Researcher: The target is a bacterial DUF968 domain-containing protein: MRKADKSHMNRIAEIGCILCDHLGYGRTPAHLHHIREGQGMSQRASNFLVVPLCPEHHQGNSGVHGLGEKGFYTRYKLSELDLLAMTIEKLYDNIR

The starting antibody Fv is: VH: EVQLQESGPSLVKPSQTLSLTCSVTGVSITLKYGNWIRKFPGNKFEYMGYIDFRGDTNYNPSLKSRISFTRDTSKNQFYLKLNSVTTEDTATYYCAIKKPNIWGAGTTVTVSS VL: DVVMTQSPVSLPVSLGDQASISCRSSQSLVDSYGDIFLHWFLQKPGQSPKLLIYKASNRYSGVPDRFSGSGSGTDFTFKISRVEAEDLGVYFCFQQLQLPLTFGGGTKLEIK

Predicted complex (target, then binder):
């Protein structure tokens, strides 16, 4: 893993769960989810295409892996690209 | 620091249209839901509905034919329009973001002749 | 609409007492994935509502640990282990499972 990848991923993790933030639950500890939207078959996204999600929203029954892409959209009205946009906006705010 | 401020008339006559503005500072509304909630005398809250970040709206059915929400991301504002008001619309009106968690302090609107 | 019923309406206490507030919903607030859509807010006079407890039992950031919530399904409880003067105001439960979102009638916590 390159230094730039590790630096980026660490900064993203420090944001906390982007879905909890969107839902108004405040900052919660997060792990990183590689976005698959817009990827070719079986290809994993770049280490820059990551969003921070708490274990519940990442792996839990109501998370991106538990619900799948369509189920997640139905539940939250959010795509993975929406989450990425929110993450990038938050990252920009933290740089200030 | 994120702040929301409701603005608009404090007195509206029956049958007129109530127009309120929610001005947001400290965060962009571009990717946020905007909510309107009102509190009647006697501490009874009524959720009025939301406008999502795509501009799609969901209204409380009790208000459906009288209410509309819009937003302007360039001004970082979202708006309430409530038509054909009666004295029963007298309330403190709140705007809020984040489904909702962050609320304004509210603005009191009286509907009276 | 989901009807939210709070009790008591008024709760007079002495400083240092425990306070307990009940909230009941007309239908379960737990979805098929086990998430609980019940939250607690405090509103002080002239101020905006402030989130205290989300998803029945989680304290919002910065909320003192003397505040707690419990319950599932249709029956929920909010507690303050030792009431302080800054805790006075009106407490509301609030459901986020079904639109329109609905609120309890409020419980006024006041010094007797």
């Amino acid at each position: 893993m390159r230094k730039a990848d590790k630096s980026h991923m660490n900064r993203i993790a420090e944001i906390g769960c982007i879905l909890c933030d969107h839902l108004g639950y405040g900052r919660t500890p997060a792990h990183l989810h590689h976005i698959r939207e817009g990827q070719g078959m079986s290809q994993r996204a770049s280490n820059f295409l990551v969003v921070p999600l708490c274990p519940e929203h990442h792996q839990g029954n109501s998370g991106v892996h538990g619900l799948g892409e369509k189920g997640f959209y139905t539940r939250y009205k959010l795509s993975e690209l929406d989450l990425l946009a929110m993450t990038i906006e938050k990252l920009y705010d933290n740089i200030r | 620091e994120v702040q929301l401020q409701e603005s608009g008339p404090s007195l509206v006559k029956p049958s007129q249209t109530l127009s309120l503005t929610c001005s947001v500072t400290g965060v962009s509304i571009t990717l946020k839901y905007g909510n309107w909630i009102r509190k009647f005398p006697g501490n009874k809250f009524e959720y009025m509905g939301y406008i999502d970040f795509r501009g799609d709206t969901n209204y409380n059915p009790s208000l459906k034919s009288r209410i509309s929400f819009t937003r302007d991301t360039s001004k970082n504002q979202f708006y309430l329009k409530l038509n054909s008001v009666t004295t029963e619309d007298t309330a403190t009106y709140y705007c809020a973001i984040k489904k909702p968690n962050i609320w304004g302090a509210g603005t009191t609107v009286t509907v009276s002749s | 609409d989901v009807v939210m019923t709070q009790s008591p309406v008024s709760l007079p206490v002495s400083l240092g007492d425990q306070a307990s507030i009940s909230c009941r919903s007309s239908q379960s607030l737990v979805d098929s994935y086990g998430d609980i859509f019940l939250h607690w807010f405090l509103q002080k006079p002239g101020q905006s509502p402030k989130l205290l407890i989300y998803k029945a039992s989680n304290r919002y950031s910065g909320v003192p640990d003397r505040f707690s919530g419990s319950g599932s399904g249709t029956d929920f409880t909010f507690k303050i282990s030792r009431v302080e003067a800054e805790d006075l105001g009106v407490y509301f439960c609030f459901q986020q499972l079904q639109l329109p979102l609905t609120f309890g009638g409020g419980t006024k916590l006041e010094i007797k």

Modeller: The structures and binding outcomes here are all predictions, with no experimental measurements behind them.

Researcher: Numbering each chain sequentially, with H: and L: for the binder's heavy and light chains and no prefix for the target, is L:Asp31Asn predicted to bind more strongly?

Modeller: No, it is predicted to bind far more weakly. In CDR-L1, L:Asp31 forms a salt bridge with Arg75, and the mutant cannot be placed reliably. Asparagine is similar in size but neutral, so the charge probably matters.

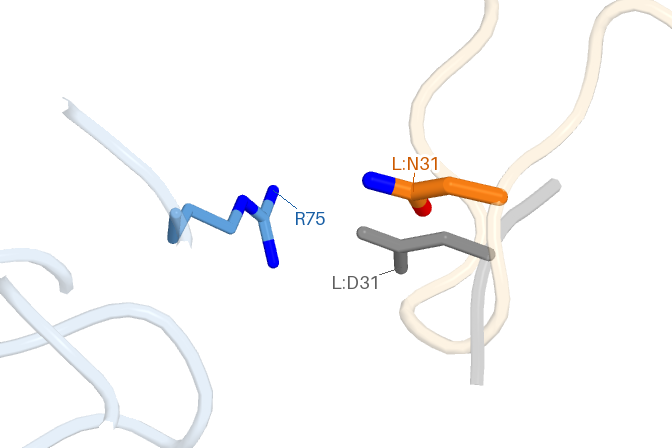
L:Asp31Asn beside Arg75, with the old side chain gray, the new one orange and the target blue. Dashes in these pictures mark polar contacts in a single prediction; the text goes by what most predictions agree on, which may be fewer bonds.

Researcher: Following H:Leu31His and H:Arg54Lys, how does binding compare with the template, our best design so far?

Modeller: Predicted binding is worse. Histidine keeps leucine's packing against Ala85 and Met86, and both it and H:Ser28 now hydrogen-bond to Glu89. Lysine retains arginine's salt bridge to Asp82 but loses its hydrogen bond to the Lys77 backbone. Either mutation could be responsible.

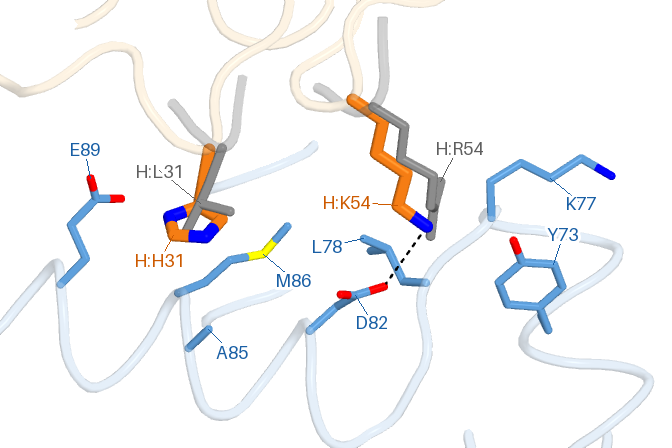
H:Leu31His and H:Arg54Lys with Lys77, Asp82, Ala85, Met86 and Glu89.

Researcher: Tell me if H:Lys98Asn with L:His39Phe compromises binding.

Modeller: No, modelled binding is intact. In CDR-H3, H:Lys98 bridges to Asp21 and touches Gly24, but lies near the positive Lys90. Asparagine rests against His22 instead, while L:Phe39 firms up a faint contact with Tyr25. Gains and losses may cancel, and the template stays.

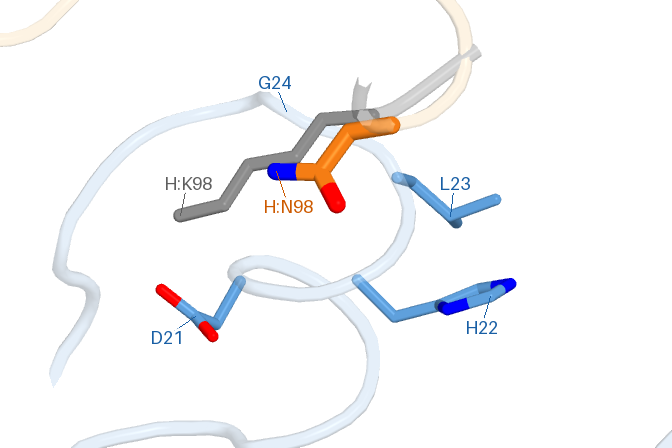
H:Lys98Asn with Asp21, His22, Leu23 and Gly24.

Researcher: Is the mutant with H:Arg54Asn and H:Lys98Arg predicted to bind more strongly?

Modeller: No, far weaker binding is expected, with no dependable placement. The short, neutral asparagine cannot reproduce the salt bridge to Asp82, though a bulkier H:Arg98 near Asp21 and Lys90 might also hurt.

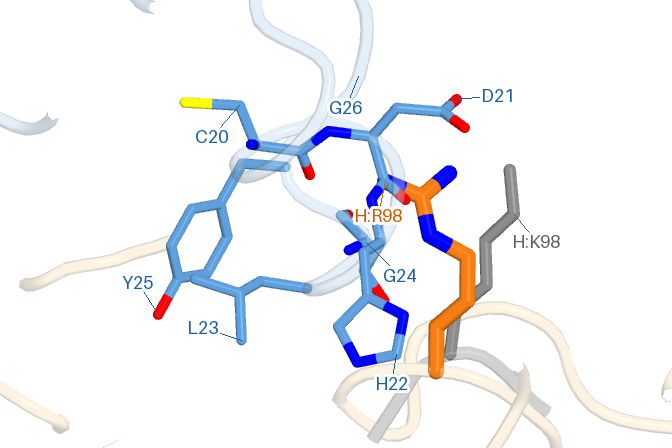
H:Lys98Arg laid onto the template's pose, near Asp21, His22 and Gly24.

Researcher: How does the binder compare after L:Tyr33Asp and L:Phe37Gln?

Modeller: It is predicted to bind far worse, and its position is uncertain. In the template, L:Tyr33 lies against Ser62 and Leu67, while L:Phe37 grazes Arg75. Replacing both rings with polar groups plausibly removes useful packing.

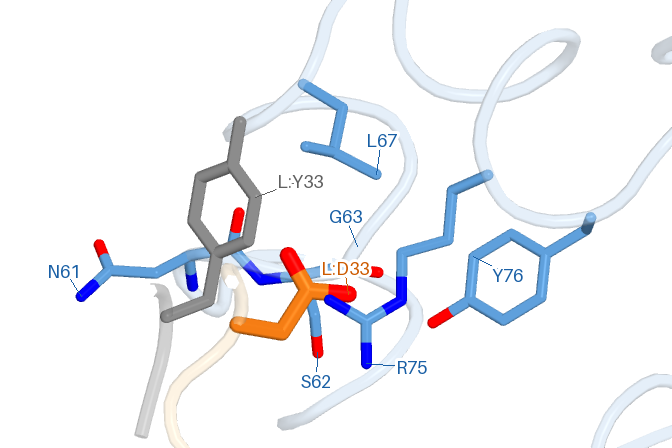
L:Tyr33Asp laid onto the template's pose, near Ser62, Leu67 and Arg75.

Researcher: Does L:Tyr33Glu with L:Asp35Tyr compromise binding?

Modeller: Yes, severely in the prediction, which yields no reliable complex. A charge replaces the ring beside hydrophobic Leu67, and a ring replaces L:Asp35, which hydrogen-bonds to Ser62 and pairs with Arg75. Both look poorly matched.

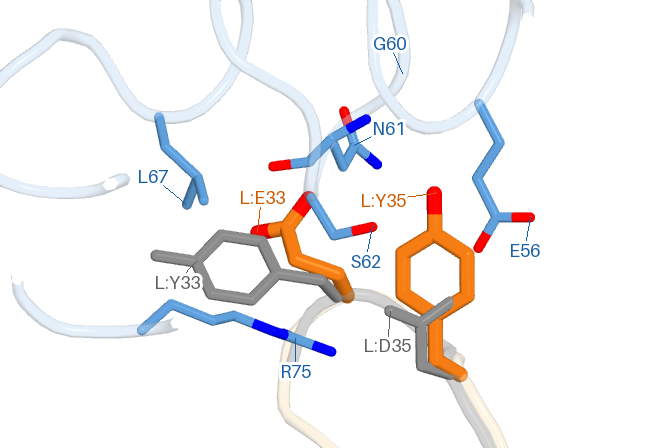
L:Tyr33Glu and L:Asp35Tyr laid onto the template's pose, with Glu56, Ser62, Leu67 and Arg75.

Researcher: Are H:Thr30Arg and L:Asp31Tyr together predicted to strengthen binding?

Modeller: No, computed binding is far weaker, with no trustworthy arrangement. H:Thr30 only brushes Glu89, whereas L:Asp31 pairs with Arg75. Losing that acid again is a likely cause, although the arginine may contribute.

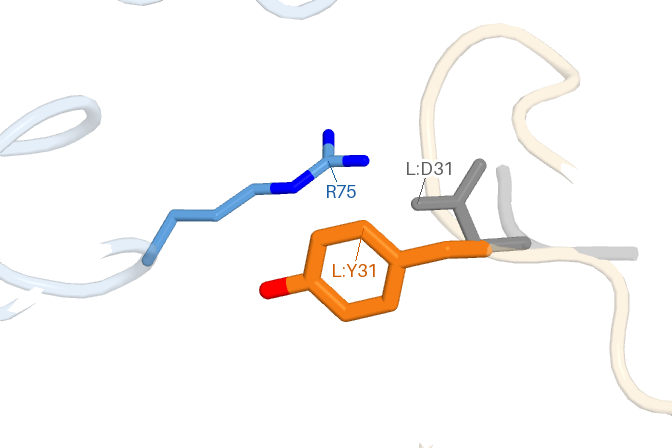
L:Asp31Tyr beside Arg75.

Researcher: Following H:Gly55Glu and L:Lys55Arg, how does binding compare?

Modeller: It is predicted to be better, and this mutant becomes the template. In CDR-L2, arginine keeps lysine's packing against Tyr25 and salt bridge to Glu56, and its flat guanidinium may suit the ring better. Neither H:Gly55 nor H:Glu55 contacts the target steadily, but the glutamate could help indirectly.

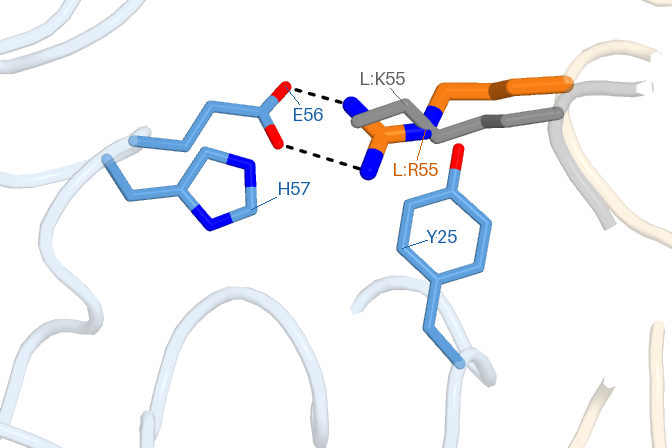
L:Lys55Arg with Tyr25, Glu56 and His57.

Researcher: Tell me if H:Tyr33Asp compromises binding.

Modeller: It doesn't; it strengthens predicted binding and is carried forward. This CDR-H1 tyrosine rests against His22, which aspartate hardly reaches. The contacts do not explain the gain.

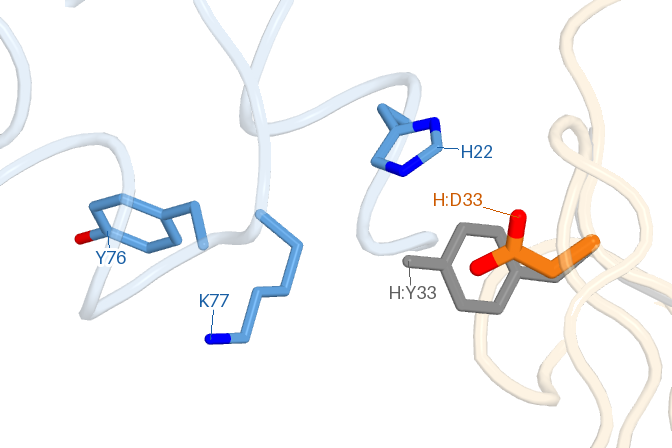
H:Tyr33Asp with His22, Tyr76 and Lys77.

Researcher: Is L:Val30Leu predicted to bind more strongly?

Modeller: No, the prediction is comparable, so the template stands. Neither side chain holds a contact with the target from this CDR-L1 position.

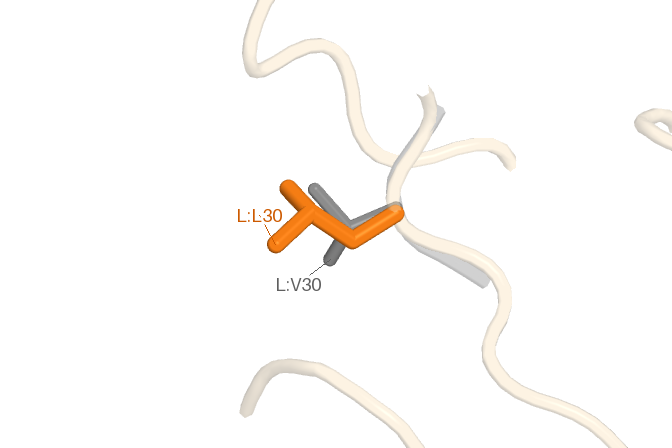
L:Val30Leu, with no target residue close enough to draw.

Researcher: How does the binder fare with H:Lys99Arg and L:Phe37Leu?

Modeller: It is expected to bind worse than the template. H:Lys99 sits against His22 and Leu23. Arginine keeps the Leu23 contact and hydrogen-bonds to His22 and the Tyr76 backbone, while L:Leu37 loses a marginal contact with Arg75. Added hydrogen bonds need not pay off, and the cause here is unclear.

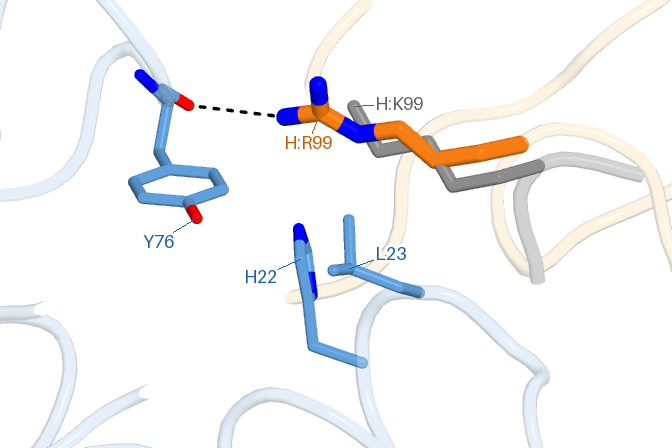
H:Lys99Arg with His22, Leu23 and Tyr76.

Researcher: Does H:Arg54Asn with L:Arg55Tyr compromise binding?

Modeller: Yes, predicted binding falls sharply, and the mutant has no convincing placement. These arginines form salt bridges with Asp82 and Glu56 respectively, which neutral replacements cannot do. That probably matters, though their shares cannot be separated.

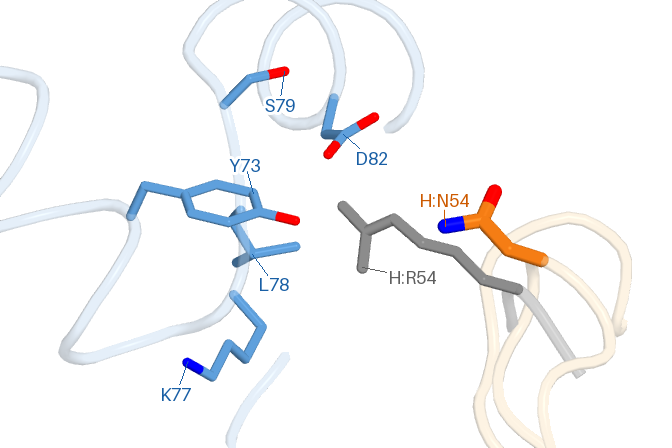
H:Arg54Asn with Tyr73, Lys77 and Asp82.

Researcher: Is the mutant with H:Asn101Gly and L:Asp35Glu predicted to bind more strongly?

Modeller: No, it is predicted to be comparable and is not kept. Glycine gives up asparagine's packing and backbone hydrogen bond at Gly24. Glutamate loses the Ser62 hydrogen bond but still pairs with Arg75, despite Glu56 remaining nearby. This suggests the charge matters more than those hydrogen bonds.

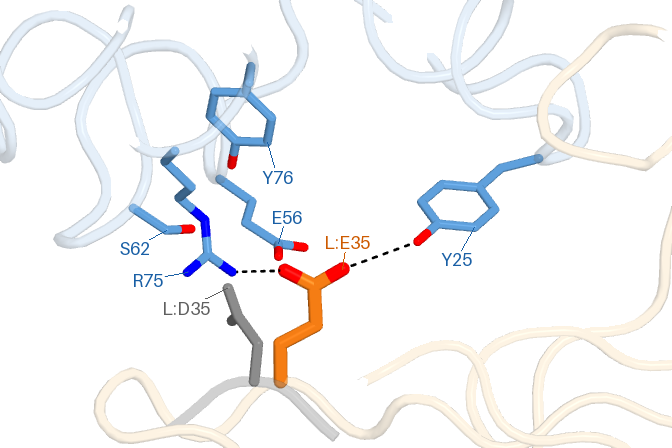
L:Asp35Glu with Glu56, Ser62 and Arg75.

Researcher: Following H:Lys99Phe and L:Ser32Lys, how does binding compare?

Modeller: Modelled binding is better, and both mutations join the template. Where H:Lys99 lies against His22 and Leu23, phenylalanine only skims Leu23. Neither L:Ser32 nor L:Lys32 has a lasting target contact, so the source of the gain is unresolved.

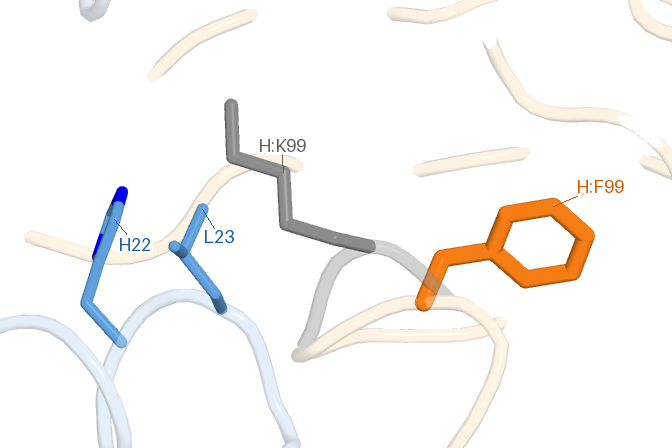
H:Lys99Phe with His22 and Leu23.

Researcher: Tell me if L:Tyr60Phe compromises binding.

Modeller: No, predicted binding is about the same, and the template keeps tyrosine. Phenylalanine preserves this CDR-L2 contact with Tyr25 and also meets Gly26, so the hydroxyl seems dispensable.

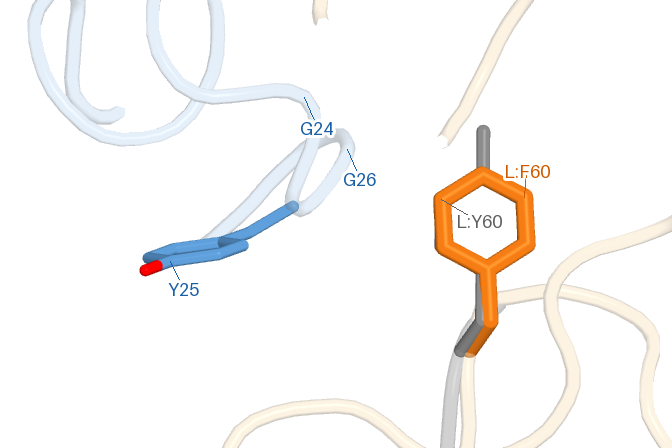
L:Tyr60Phe with Gly24, Tyr25 and Gly26.

Researcher: Are H:Lys32His and L:Asp35Gln together predicted to strengthen binding?

Modeller: No, much weaker binding is predicted, without a well-defined complex. H:Lys32 pairs with Glu89, and L:Asp35 with Arg75. Glutamine is neutral and histidine mostly so, which probably costs both salt bridges.

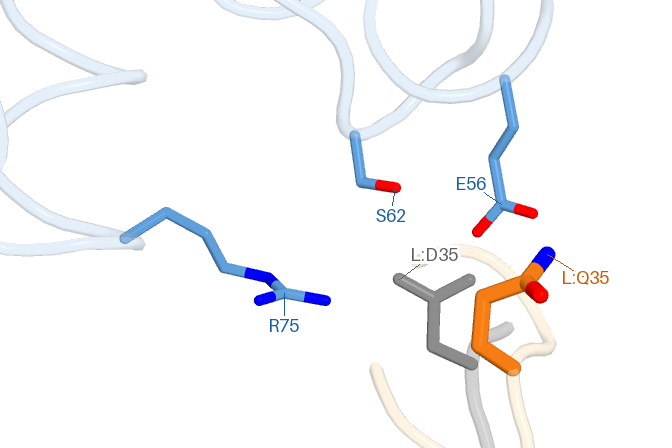
L:Asp35Gln laid onto the template's pose, with Glu56, Ser62 and Arg75.

Researcher: How does the binder compare after L:Tyr33Phe and L:Tyr60Leu?

Modeller: It is predicted to bind comparably, leaving the template unchanged. L:Phe33 keeps tyrosine's contacts with Ser62, Leu67 and Arg75, and L:Leu60 still meets Tyr25, although H:Lys98 slips off Gly24. Nonpolar packing seems sufficient at both mutated positions.

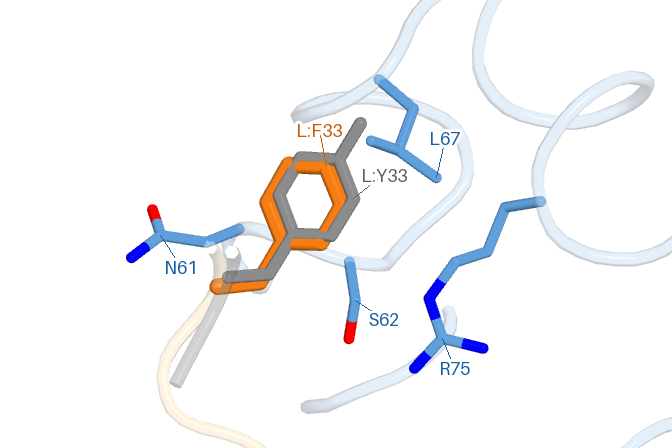
L:Tyr33Phe with Ser62, Leu67 and Arg75.

Researcher: Does L:Asp35Tyr alone compromise binding?

Modeller: Yes, computed binding is far worse, and the binder cannot be positioned with confidence. Aspartate engages Ser62 and Arg75. Since glutamate appears tolerated, losing the charge is the likely problem, perhaps compounded by tyrosine's bulk.

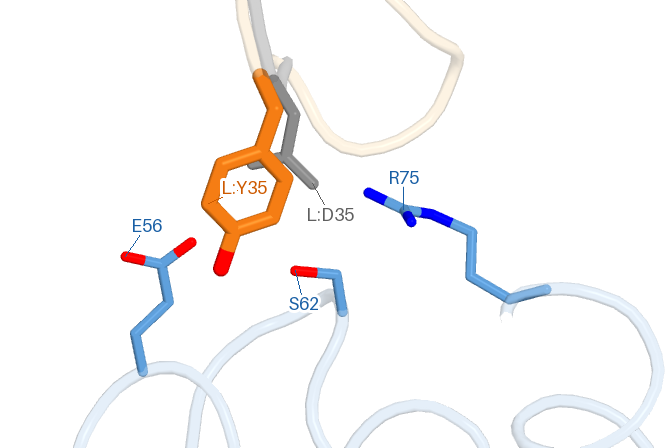
L:Asp35Tyr laid onto the template's pose, with Glu56, Ser62 and Arg75.

Researcher: Which design is best overall?

Modeller: The template carrying H:Tyr33Asp, H:Gly55Glu, H:Lys99Phe, L:Ser32Lys and L:Lys55Arg. It is predicted to bind far better than the start, with a confidently modelled interface. Its sequence is: VH: EVQLQESGPSLVKPSQTLSLTCSVTGVSITLKDGNWIRKFPGNKFEYMGYIDFREDTNYNPSLKSRISFTRDTSKNQFYLKLNSVTTEDTATYYCAIKFPNIWGAGTTVTVSS VL: DVVMTQSPVSLPVSLGDQASISCRSSQSLVDKYGDIFLHWFLQKPGQSPKLLIYRASNRYSGVPDRFSGSGSGTDFTFKISRVEAEDLGVYFCFQQLQLPLTFGGGTKLEIK

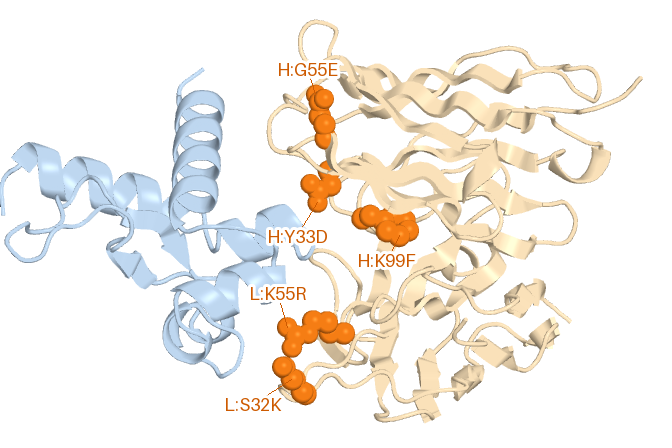
The final complex, with the target pale blue, the binder pale orange and side chains that differ from the start as orange spheres.

Researcher: What does this target want from a binder?

Modeller: The predictions most clearly favor acids facing Arg75: L:Asp31, and aspartate or glutamate at L:35. Paired mutations also point to positive side chains facing the target's acids, with H:Arg54 at Asp82, L:Arg55 at Glu56 and H:Lys32 at Glu89.

Around these charges, the favored design packs an aromatic ring at L:33 against Ser62, Leu67 and Arg75. Tyr25 meets L:Tyr54 and position L:60, where tyrosine, phenylalanine or leucine seems to serve. H:Leu31 and H:Phe53 cover the patch around Met86, though H:Phe53 and L:Tyr54 are never varied. The predictions also favor keeping H:Asp33 and, in their tested pairs, H:Glu55, H:Phe99 and L:Lys32, despite little direct contact.

The predictions argue against neutralizing the acids at Arg75, against combinations that replace H:Arg54 or put an acid at L:33, and against assuming that extra hydrogen bonds improve predicted binding.